# Shaping an antibody interface against a DUF2158 protein

The target is a small DUF2158 domain-containing protein from Pseudomonadota. Its site is a surface of strands and adjoining loops, mixing small hydrophobic residues with threonines and acidic side chains. The binder is an antibody Fv with a heavy chain (HC) and a light chain (LC). All structures and outcomes here are model predictions rather than experimental measurements.

Target sequence: MGIAMPTKAQTATENSSTDLPEHFTARIDGKVQHRVGDGPLEDLPIGQEVQVDVAIASMVVSWRSEGQPITTTLAREEFLLYVDDGSITILS

Starting Fv: VH: QVQLQESGPGLVKPSQTLSLTCSFSGFSLSDPDVVVGWIRQPSGKGLEWLAHIEYDDEKSYNPSLKSRLTISKDTSKNQVSLKITSVTAADTAVYFCARFDAIQMPAESWGQGTLVTVSS VL: DIQMTQSTSSLSASVGDRVTITCRASQSVSLLLNWYQQKPGKAVKLLIYWANRLISGVPSRFSGSGSGTDYTLTISSLQQEDFATYFCQQSFSLPMTFGQGTKLEIK

Predicted starting complex, target first:
């Protein structure tokens, strides 16, 4: 597929990732999927505030549900696409 | 099935450059989910990550080796290479190549390792 | 650099024993903690990733637990083939680092 804007999209994505702190909070505002182990893709709860920690190639996303800690990962590139489309909103 | 195999010189004299090649099958370096890297183990000691390379030629190096390392790939040959310059006896080790998952970075598959001895 | 410490370098046990191997990180590794098994003459084998996820084909007697800085590998009923050296490794930040290893020996 001939992509008309690969350089522009890459530049915007790179600038967004270099501006993120190593630890921050975010909110799930749209459809964001994750996989636990080799199980099915599951949606993160819309409206959920999450802690985000930046790792080597991924974002470690965590929150508590009914007192239970829940932690998952998103690929760095995937996380940034969710931010760009408004499904994840960075809060701090 | 994924297989990786290291080849190297066996014996290298101090101050020379150590060159290693990892040949693999069952996956391609054109796959964005794949990372290939090098880990070494001195005799009777722990494991030390050295470097890795990604599908888009992004490279990462252990800073403890002070830029003596160069990693490169040949995607069409299914090979990844590592060079270590100015070797000393401290570089004597078994050298492993491994395939890492690109997201969480566990070393999912390892070669059998190749012993390199630095001796005068 | 994140230092990974396995406080026990060698552990003697018998077939059937429950064995626990610990690993402490100098700072949180946020569940990006992996366990490996090494036997002489064999390729190193990934057992567990993400602190507690078993790799397909790894026996269910192996389990992982922990969070933050403190992680544990447990073998619930030791088998003859489990005598090996076990390493933890963090993949949270570069450089990726390993524990010094725990050699599990027959008593």
């Amino acid at each position: 597929m001939g992509i008309a804007m690969p350089t522009k999209a890459q530049t915007a994505t790179e600038n967004s990732s270099t501006d993120l702190p190593e630890h921050f909070t975010a909110r799930i505002d749209g459809k964001v999927q994750h996989r636990v182990g080799d199980g099915p893709l599951e949606d993160l709860p819309i409206g959920q505030e999450v802690q985000v920690d930046v790792a080597i190639a991924s974002m470690v996303v965590s929150w508590r549900s009914e007192g239970q800690p829940i932690t998952t990962t998103l690929a760095r590139e995937e996380f940034l696409l969710y931010v760009d489309d408004g499904s994840i909103t960075i809060l701090s | 099935q994924v297989q990786l195999q290291e080849s190297g010189p066996g014996l290298v004299k101090p101050s020379q450059t150590l060159s290693l090649t990892c040949s693999f099958s069952g996956f391609s370096l054109s796959d964005p989910d794949v990372v290939v890297g090098w880990i070494r183990q001195p005799s009777g000691k722990g494991l030390e990550w050295l470097a890795h390379i990604e599908y888009d030629d992004e490279k990462s190096y252990n800073p403890s080796l002070k830029s003596r390392l160069t990693i490169s790939k040949d995607t069409s040959k299914n090979q990844v290479s590592l060079k270590i310059t100015s070797v000393t006896a401290a570089d004597t080790a078994v050298y492993f190549c491994a395939r890492f998952d690109a997201i969480q970075m566990p070393a999912e598959s390892w070669g059998q390792g190749t012993l390199v001895t630095v001796s005068s | 650099d994140i230092q990974m410490t396995q406080s026990t370098s060698s552990l003697s046990a018998s077939v059937g024993d429950r064995v626990t191997i610990t690993c402490r990180a100098s700072q949180s590794v946020s569940l990006l903690l992996n366990w490996y098994q090494q036997k002489p003459g064999k390729a190193v084998k990934l057992l567990i990733y993400w602190a507690n996820r078993l790799i397909s084909g790894v026996p269910s007697r192996f389990s992982g637990s922990g969070s933050g800085t403190d992680y544990t590998l447990t073998i619930s009923s030791l088998q003859q083939e489990d005598f090996a050296t076990y390493f933890c490794q963090q993949s949270f930040s570069l450089p990726m680092t390993f524990g010094q290893g725990t050699k599990l020996e027959i008593k």

Numbering is sequential along each chain and follows no antibody scheme. Each round is compared with the parent, the best design up to that point.

## LC loops along the target's strands

Round 1 changes LC Ser93 to Leu in CDR-L3, and predicted affinity stays about the same. Serine only grazes target Ile56, and leucine adds an equally faint contact with Val54. The larger side chain apparently finds little surface to bury, and the parent is kept.

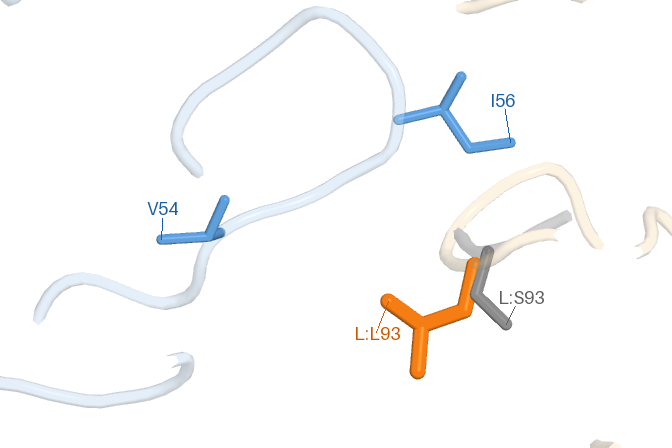
LC Ser93 to Leu, with the old side chain in gray, the new one in orange, and target Val54 and Ile56 in blue. Throughout, dashed lines are the polar contacts of just the one model drawn; the discussion ignores those that don't recur across predictions.

In round 2, LC Ser30 to Lys in CDR-L1 is computed to be favorable. Serine rests against target Val60. Lysine keeps that contact and reaches Asp53 to form a salt bridge, while LC Phe92 also gains contact with Val60. A hydrocarbon stem with a positive tip plausibly suits this pairing of a hydrophobe and an acid. The variant becomes the parent.

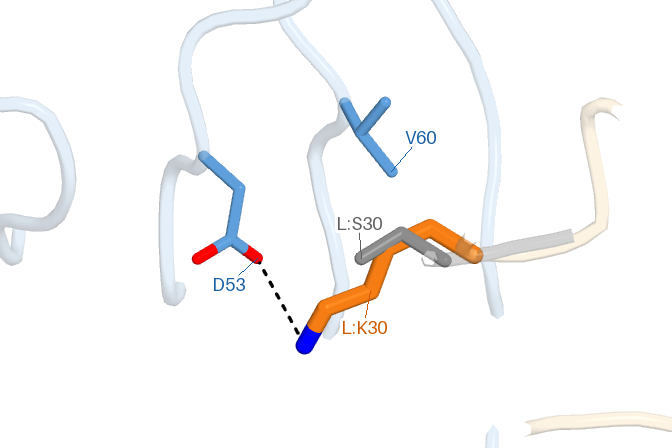
LC Ser30 to Lys beside target Asp53 and Val60.

Round 3 combines LC Arg53 to Leu in CDR-L2 with LC Ser93 to Leu, and predicted affinity increases. LC Leu53 lies against target Val36, as arginine did, and LC Leu93 again skims Val54 and Ile56. Since Leu93 alone made no difference in an earlier parent, losing the arginine is the likelier cause, though the contacts do not show why. Both replacements are carried forward.

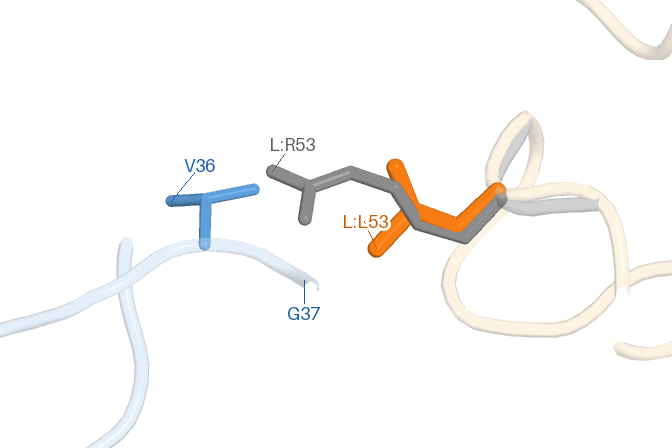
LC Arg53 to Leu near target Val36 and Gly37, with the old binder laid onto the new pose.

Round 4 pairs LC Lys30 to Ser with LC Leu31 to Gly, and predicted affinity decreases. Serine still meets target Val60 but offers Asp53 a hydrogen bond in place of the salt bridge. Glycine gives up leucine's contact with target Thr71. Either loss could matter, and new packing between LC Leu32 and target Val60 does not make up the difference.

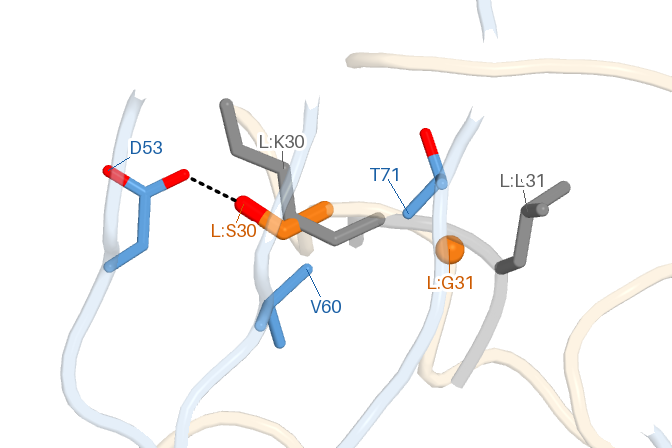
LC Lys30 to Ser and LC Leu31 to Gly, with target Asp53, Val60 and Thr71.

LC Leu32 to Phe and LC Leu93 to Gln, together in round 5, are computed to be unfavorable. Where LC Leu32 brushes target Ala55 and Val60, the ring presses against both and against Thr73. Glutamine retains only a faint contact with target Ile56. HC Ile103 gains a backbone hydrogen bond to target Ser58, but LC Phe92 loses its packing against Asp53. The added bulk may disturb its neighbors, although the two replacements cannot be separated.

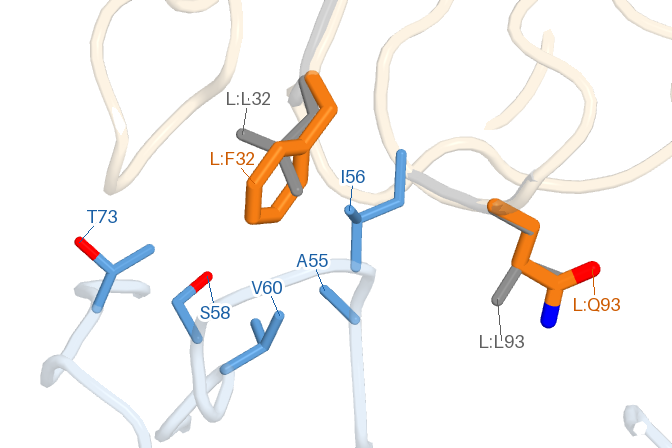
LC Leu32 to Phe and LC Leu93 to Gln near target Ala55, Ile56, Val60 and Thr73, with the old binder laid onto the new pose.

## The CDR3 loops

With HC Asp101 to Arg in round 6, predicted affinity decreases sharply. This CDR-H3 aspartate has no stable contact with the target, and the variant cannot be placed reliably enough to read its contacts. Reversing the charge and lengthening the side chain may upset the conformation of the loop.

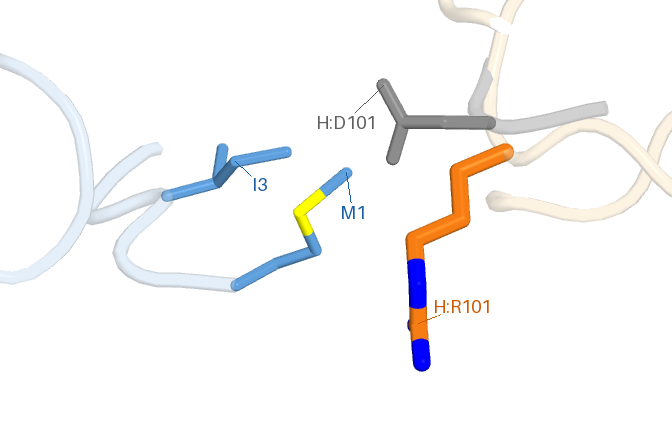
HC Asp101 to Arg with target Met1 and Ile3, the variant laid onto the earlier design's pose.

Round 7, LC Phe92 to Ser in CDR-L3, is computed to be strongly unfavorable. Both residues form a backbone-to-backbone hydrogen bond with target Ile56, but only phenylalanine covers Asp53 and Ala55. Because the hydrogen bond survives, the loss most likely comes from removing the broad face of the ring.

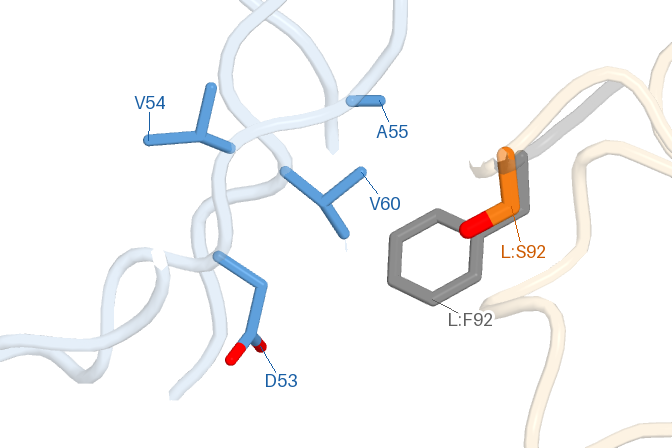
LC Phe92 to Ser beside target Asp53, Val54, Ala55 and Val60.

HC Met105 to Lys, in round 8, leaves predicted affinity essentially unchanged. Either CDR-H3 side chain lies against target Ile56, so lysine's long aliphatic stem seems able to stand in for methionine. The parent keeps Met105.

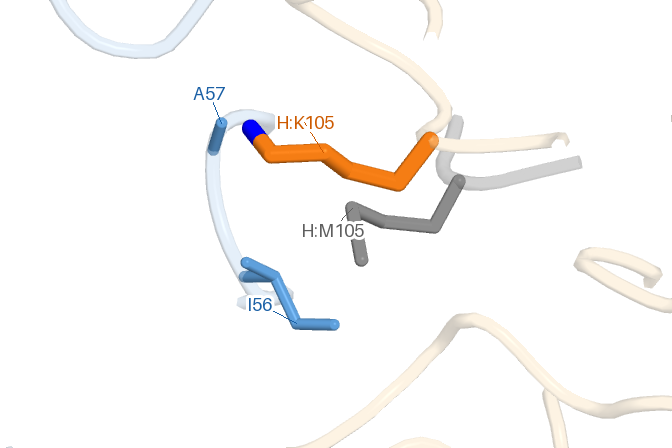
HC Met105 to Lys next to target Ile56 and Ala57.

Round 9 changes HC Ala107 to Val, also in CDR-H3, and predicted affinity increases. Neither residue makes a lasting contact with the target, so the interface offers no direct explanation. The branched side chain might support the loop from within the antibody. Val107 joins the parent.

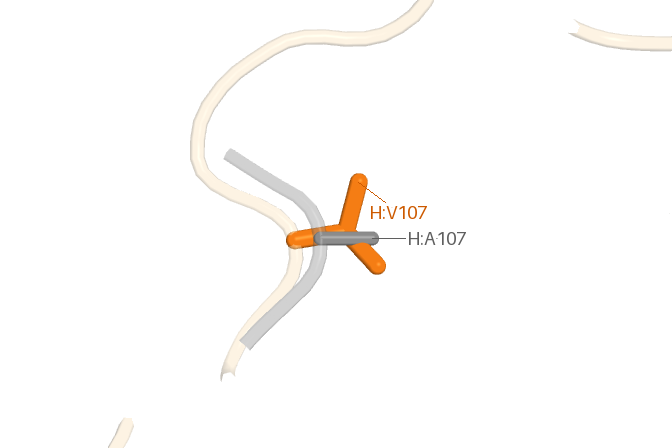
HC Ala107 to Val, with no target residue close enough to be drawn.

## The threonine strand and its surroundings

In round 10, HC Pro32 to Glu with LC Trp50 to Tyr is computed to be unfavorable. The CDR-L2 tryptophan spans target Thr71, Thr72 and Thr73, whereas the smaller tyrosine reaches only Thr73. In CDR-H1, glutamate loses proline's slight contact with target Thr7. Reduced coverage of the strand is a plausible cause, but neither replacement is tested alone.

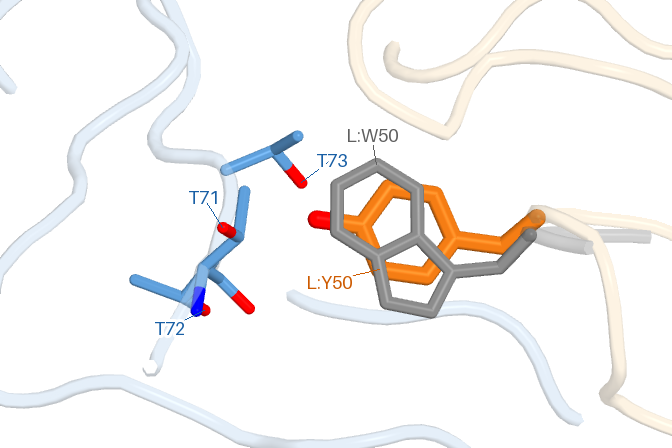
LC Trp50 to Tyr over target Thr71, Thr72 and Thr73.

Round 11 brings HC Gln104 to Thr and LC Lys30 to Ile, and predicted affinity decreases greatly. The CDR-H3 glutamine hydrogen bonds to target Thr73, which the shorter threonine scarcely reaches. Isoleucine preserves packing against target Asp53 and Val60 but cannot form the salt bridge. Both chains thus lose polar interactions, and either or both may be responsible.

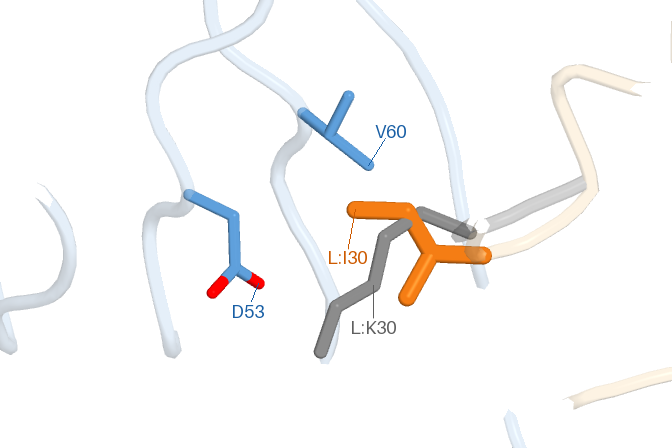
LC Lys30 to Ile beside target Asp53 and Val60.

The round 12 pair, LC Leu53 to Asn and LC Phe92 to His, is computed to be highly unfavorable. Asparagine trades packing against target Val36 for glancing contacts with Val36 and Gly37. Histidine keeps the contact with target Ala55 and the backbone bond to Ile56, but no longer covers Asp53. Round 7 makes losing phenylalanine the stronger suspect, without clearing the asparagine.

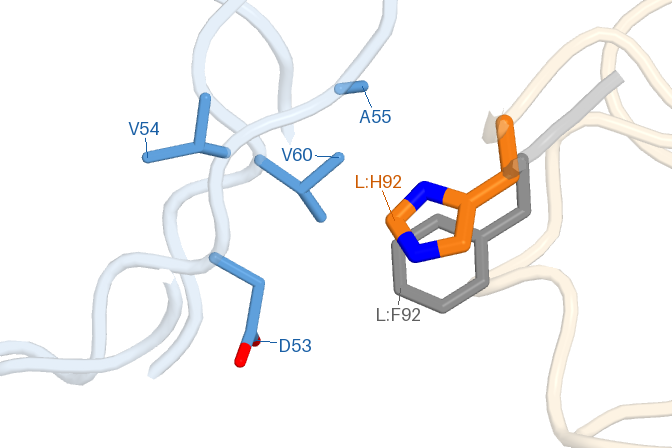
LC Phe92 to His with target Asp53, Val54, Ala55 and Val60.

When round 13 changes LC Leu32 to Ile in CDR-L1, predicted affinity decreases. Leucine lightly touches target Ala55, Val60 and Thr73, while isoleucine settles against Val60 and the binding pose shifts. The two are the same size, so branching nearer the backbone may be what disturbs the fit. As in round 5, closer packing here comes with no predicted benefit.

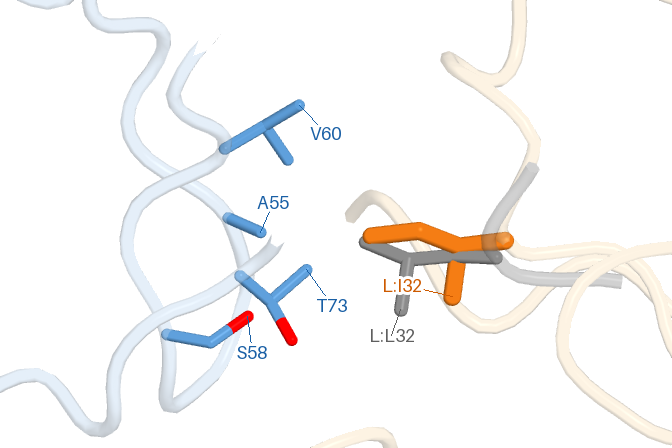
LC Leu32 to Ile among target Ala55, Ser58, Val60 and Thr73.

LC Leu53 to Glu, in round 14, is computed to be roughly neutral. Glutamate gives up the packing against target Val36 and merely grazes Gly37. That packing therefore seems dispensable, which suggests that round 3 owed more to removing arginine than to adding a hydrophobe. Leucine stays in the parent.

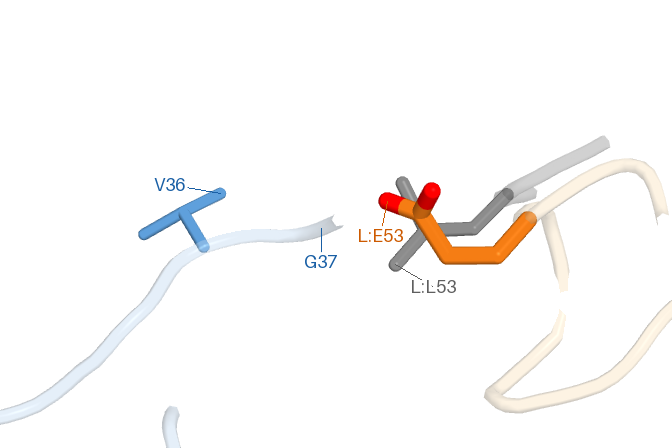
LC Leu53 to Glu near target Val36 and Gly37.

## Around target Ala75 and the edges of the site

Round 15 changes HC Ile103 to Leu in CDR-H3, and predicted affinity decreases. Isoleucine rests on target Ala75. Leucine contacts Thr73, Leu74 and Ala75 and makes a backbone hydrogen bond to Ser58. These broader contacts do not explain the result, though isoleucine's shape may better suit the loop.

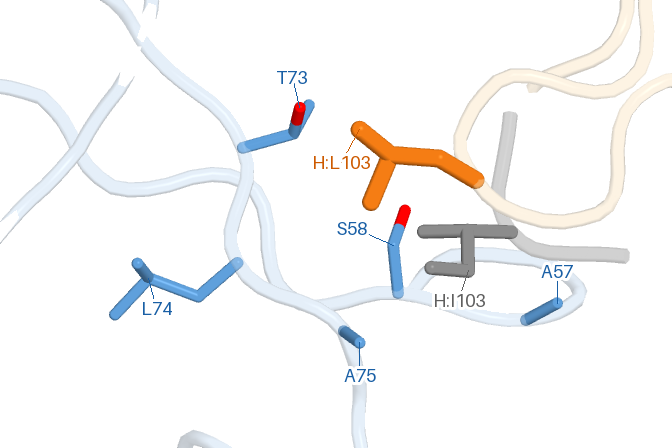
HC Ile103 to Leu with target Ser58, Thr73, Leu74 and Ala75.

After HC Pro32 to Ile in round 16, predicted affinity holds about level. A marginal contact with target Thr7 gives way to one with Lys8, and HC Asp101 comes to lie against target Ile3. This CDR-H1 position appears peripheral, and the parent retains proline.

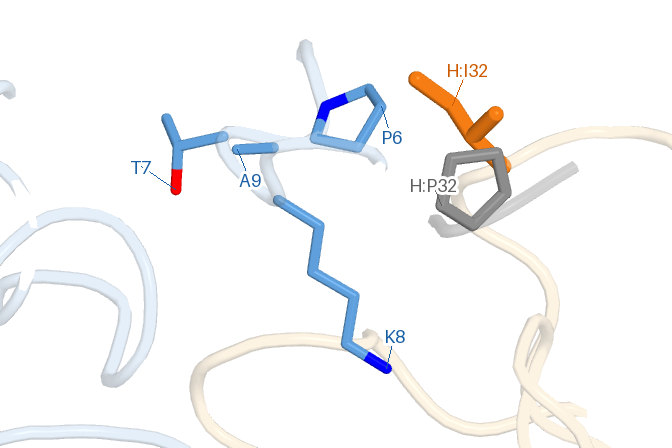
HC Pro32 to Ile near target Pro6, Thr7, Lys8 and Ala9.

In round 17, HC Ile103 to Lys is computed to be strongly unfavorable. Lysine gains a salt bridge with target Glu78 and a backbone hydrogen bond to Ser58, but abandons Ala75. Elsewhere, LC Phe92 picks up target Val60, and HC Asp56 comes close to the similarly charged target Glu77. Losing isoleucine's fit, together with that repulsion, may outweigh the new ion pair.

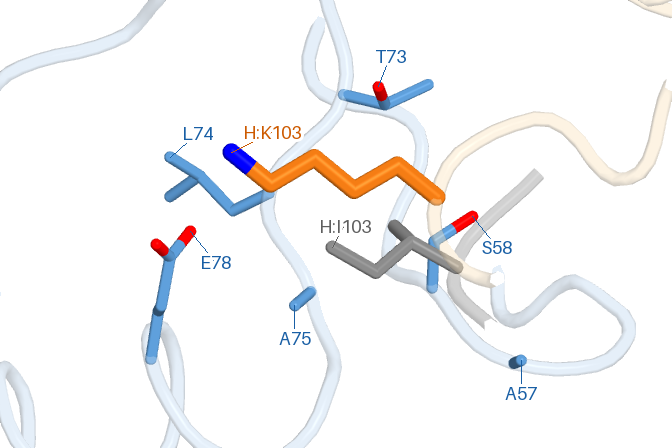
HC Ile103 to Lys with target Ser58, Thr73, Ala75 and Glu78.

Round 18 combines LC Leu31 to Phe with LC Leu53 to Arg, and predicted affinity decreases. The new side chains keep their predecessors' partners, target Thr71 and Val36 respectively. LC Tyr49 also gains contact with target Gly37, and LC Trp50 with Val36, so lost contacts cannot account for the outcome. A penalty for arginine would agree with round 3, but phenylalanine may contribute.

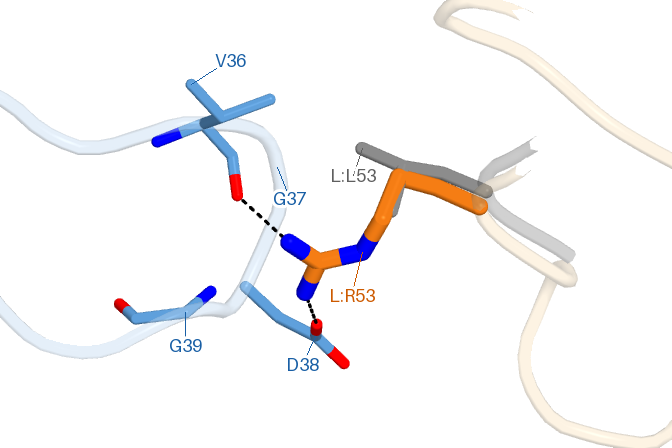
LC Leu53 to Arg beside target Val36, Gly37, Asp38 and Gly39.

## The assembled interface

The best design is the parent established in round 9, carrying LC Ser30 to Lys, LC Arg53 to Leu, LC Ser93 to Leu and HC Ala107 to Val. Its predicted affinity is far higher than that of the starting Fv, and its interface is modelled with confidence.

Final Fv: VH: QVQLQESGPGLVKPSQTLSLTCSFSGFSLSDPDVVVGWIRQPSGKGLEWLAHIEYDDEKSYNPSLKSRLTISKDTSKNQVSLKITSVTAADTAVYFCARFDAIQMPVESWGQGTLVTVSS VL: DIQMTQSTSSLSASVGDRVTITCRASQSVKLLLNWYQQKPGKAVKLLIYWANLLISGVPSRFSGSGSGTDYTLTISSLQQEDFATYFCQQSFLLPMTFGQGTKLEIK

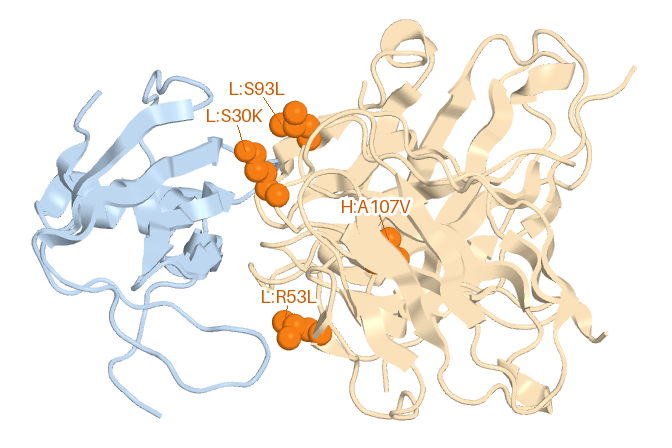
The whole final complex, with the target in pale blue, the binder in pale orange and the side chains that differ from the start as orange spheres.

## What this target wants from a binder

On the LC, the predictions favor lysine at position 30 to pair with target Asp53 while lying against Val60, and phenylalanine at 92 to cover Asp53 and Ala55. LC Trp50 and Leu31 cover the threonine strand and seem worth keeping, although each is changed only alongside another replacement. LC Leu94 and Met96, never varied, give target Ile56 a hydrophobic surround.

On the HC, the predictions favor isoleucine at 103 against target Ala75, with aspartate at 101 and valine at 107 possibly supporting CDR-H3. HC Gln104 has the reach to hydrogen bond with target Thr73, while HC position 105 accepts either methionine or lysine against Ile56. The untested HC Glu54 and Tyr55 meet the target's helix, through a salt bridge to Lys8 and packing against Ala9 respectively.

The predictions argue against smaller polar residues at LC 92, isoleucine and perhaps extra bulk at LC 32, arginine at HC 101, and leucine or lysine at HC 103. LC 53 accepts leucine or glutamate, but arginine is probably best avoided there. Overall, they favor well-fitted hydrophobic side chains along the strands and a positive charge within reach of target Asp53.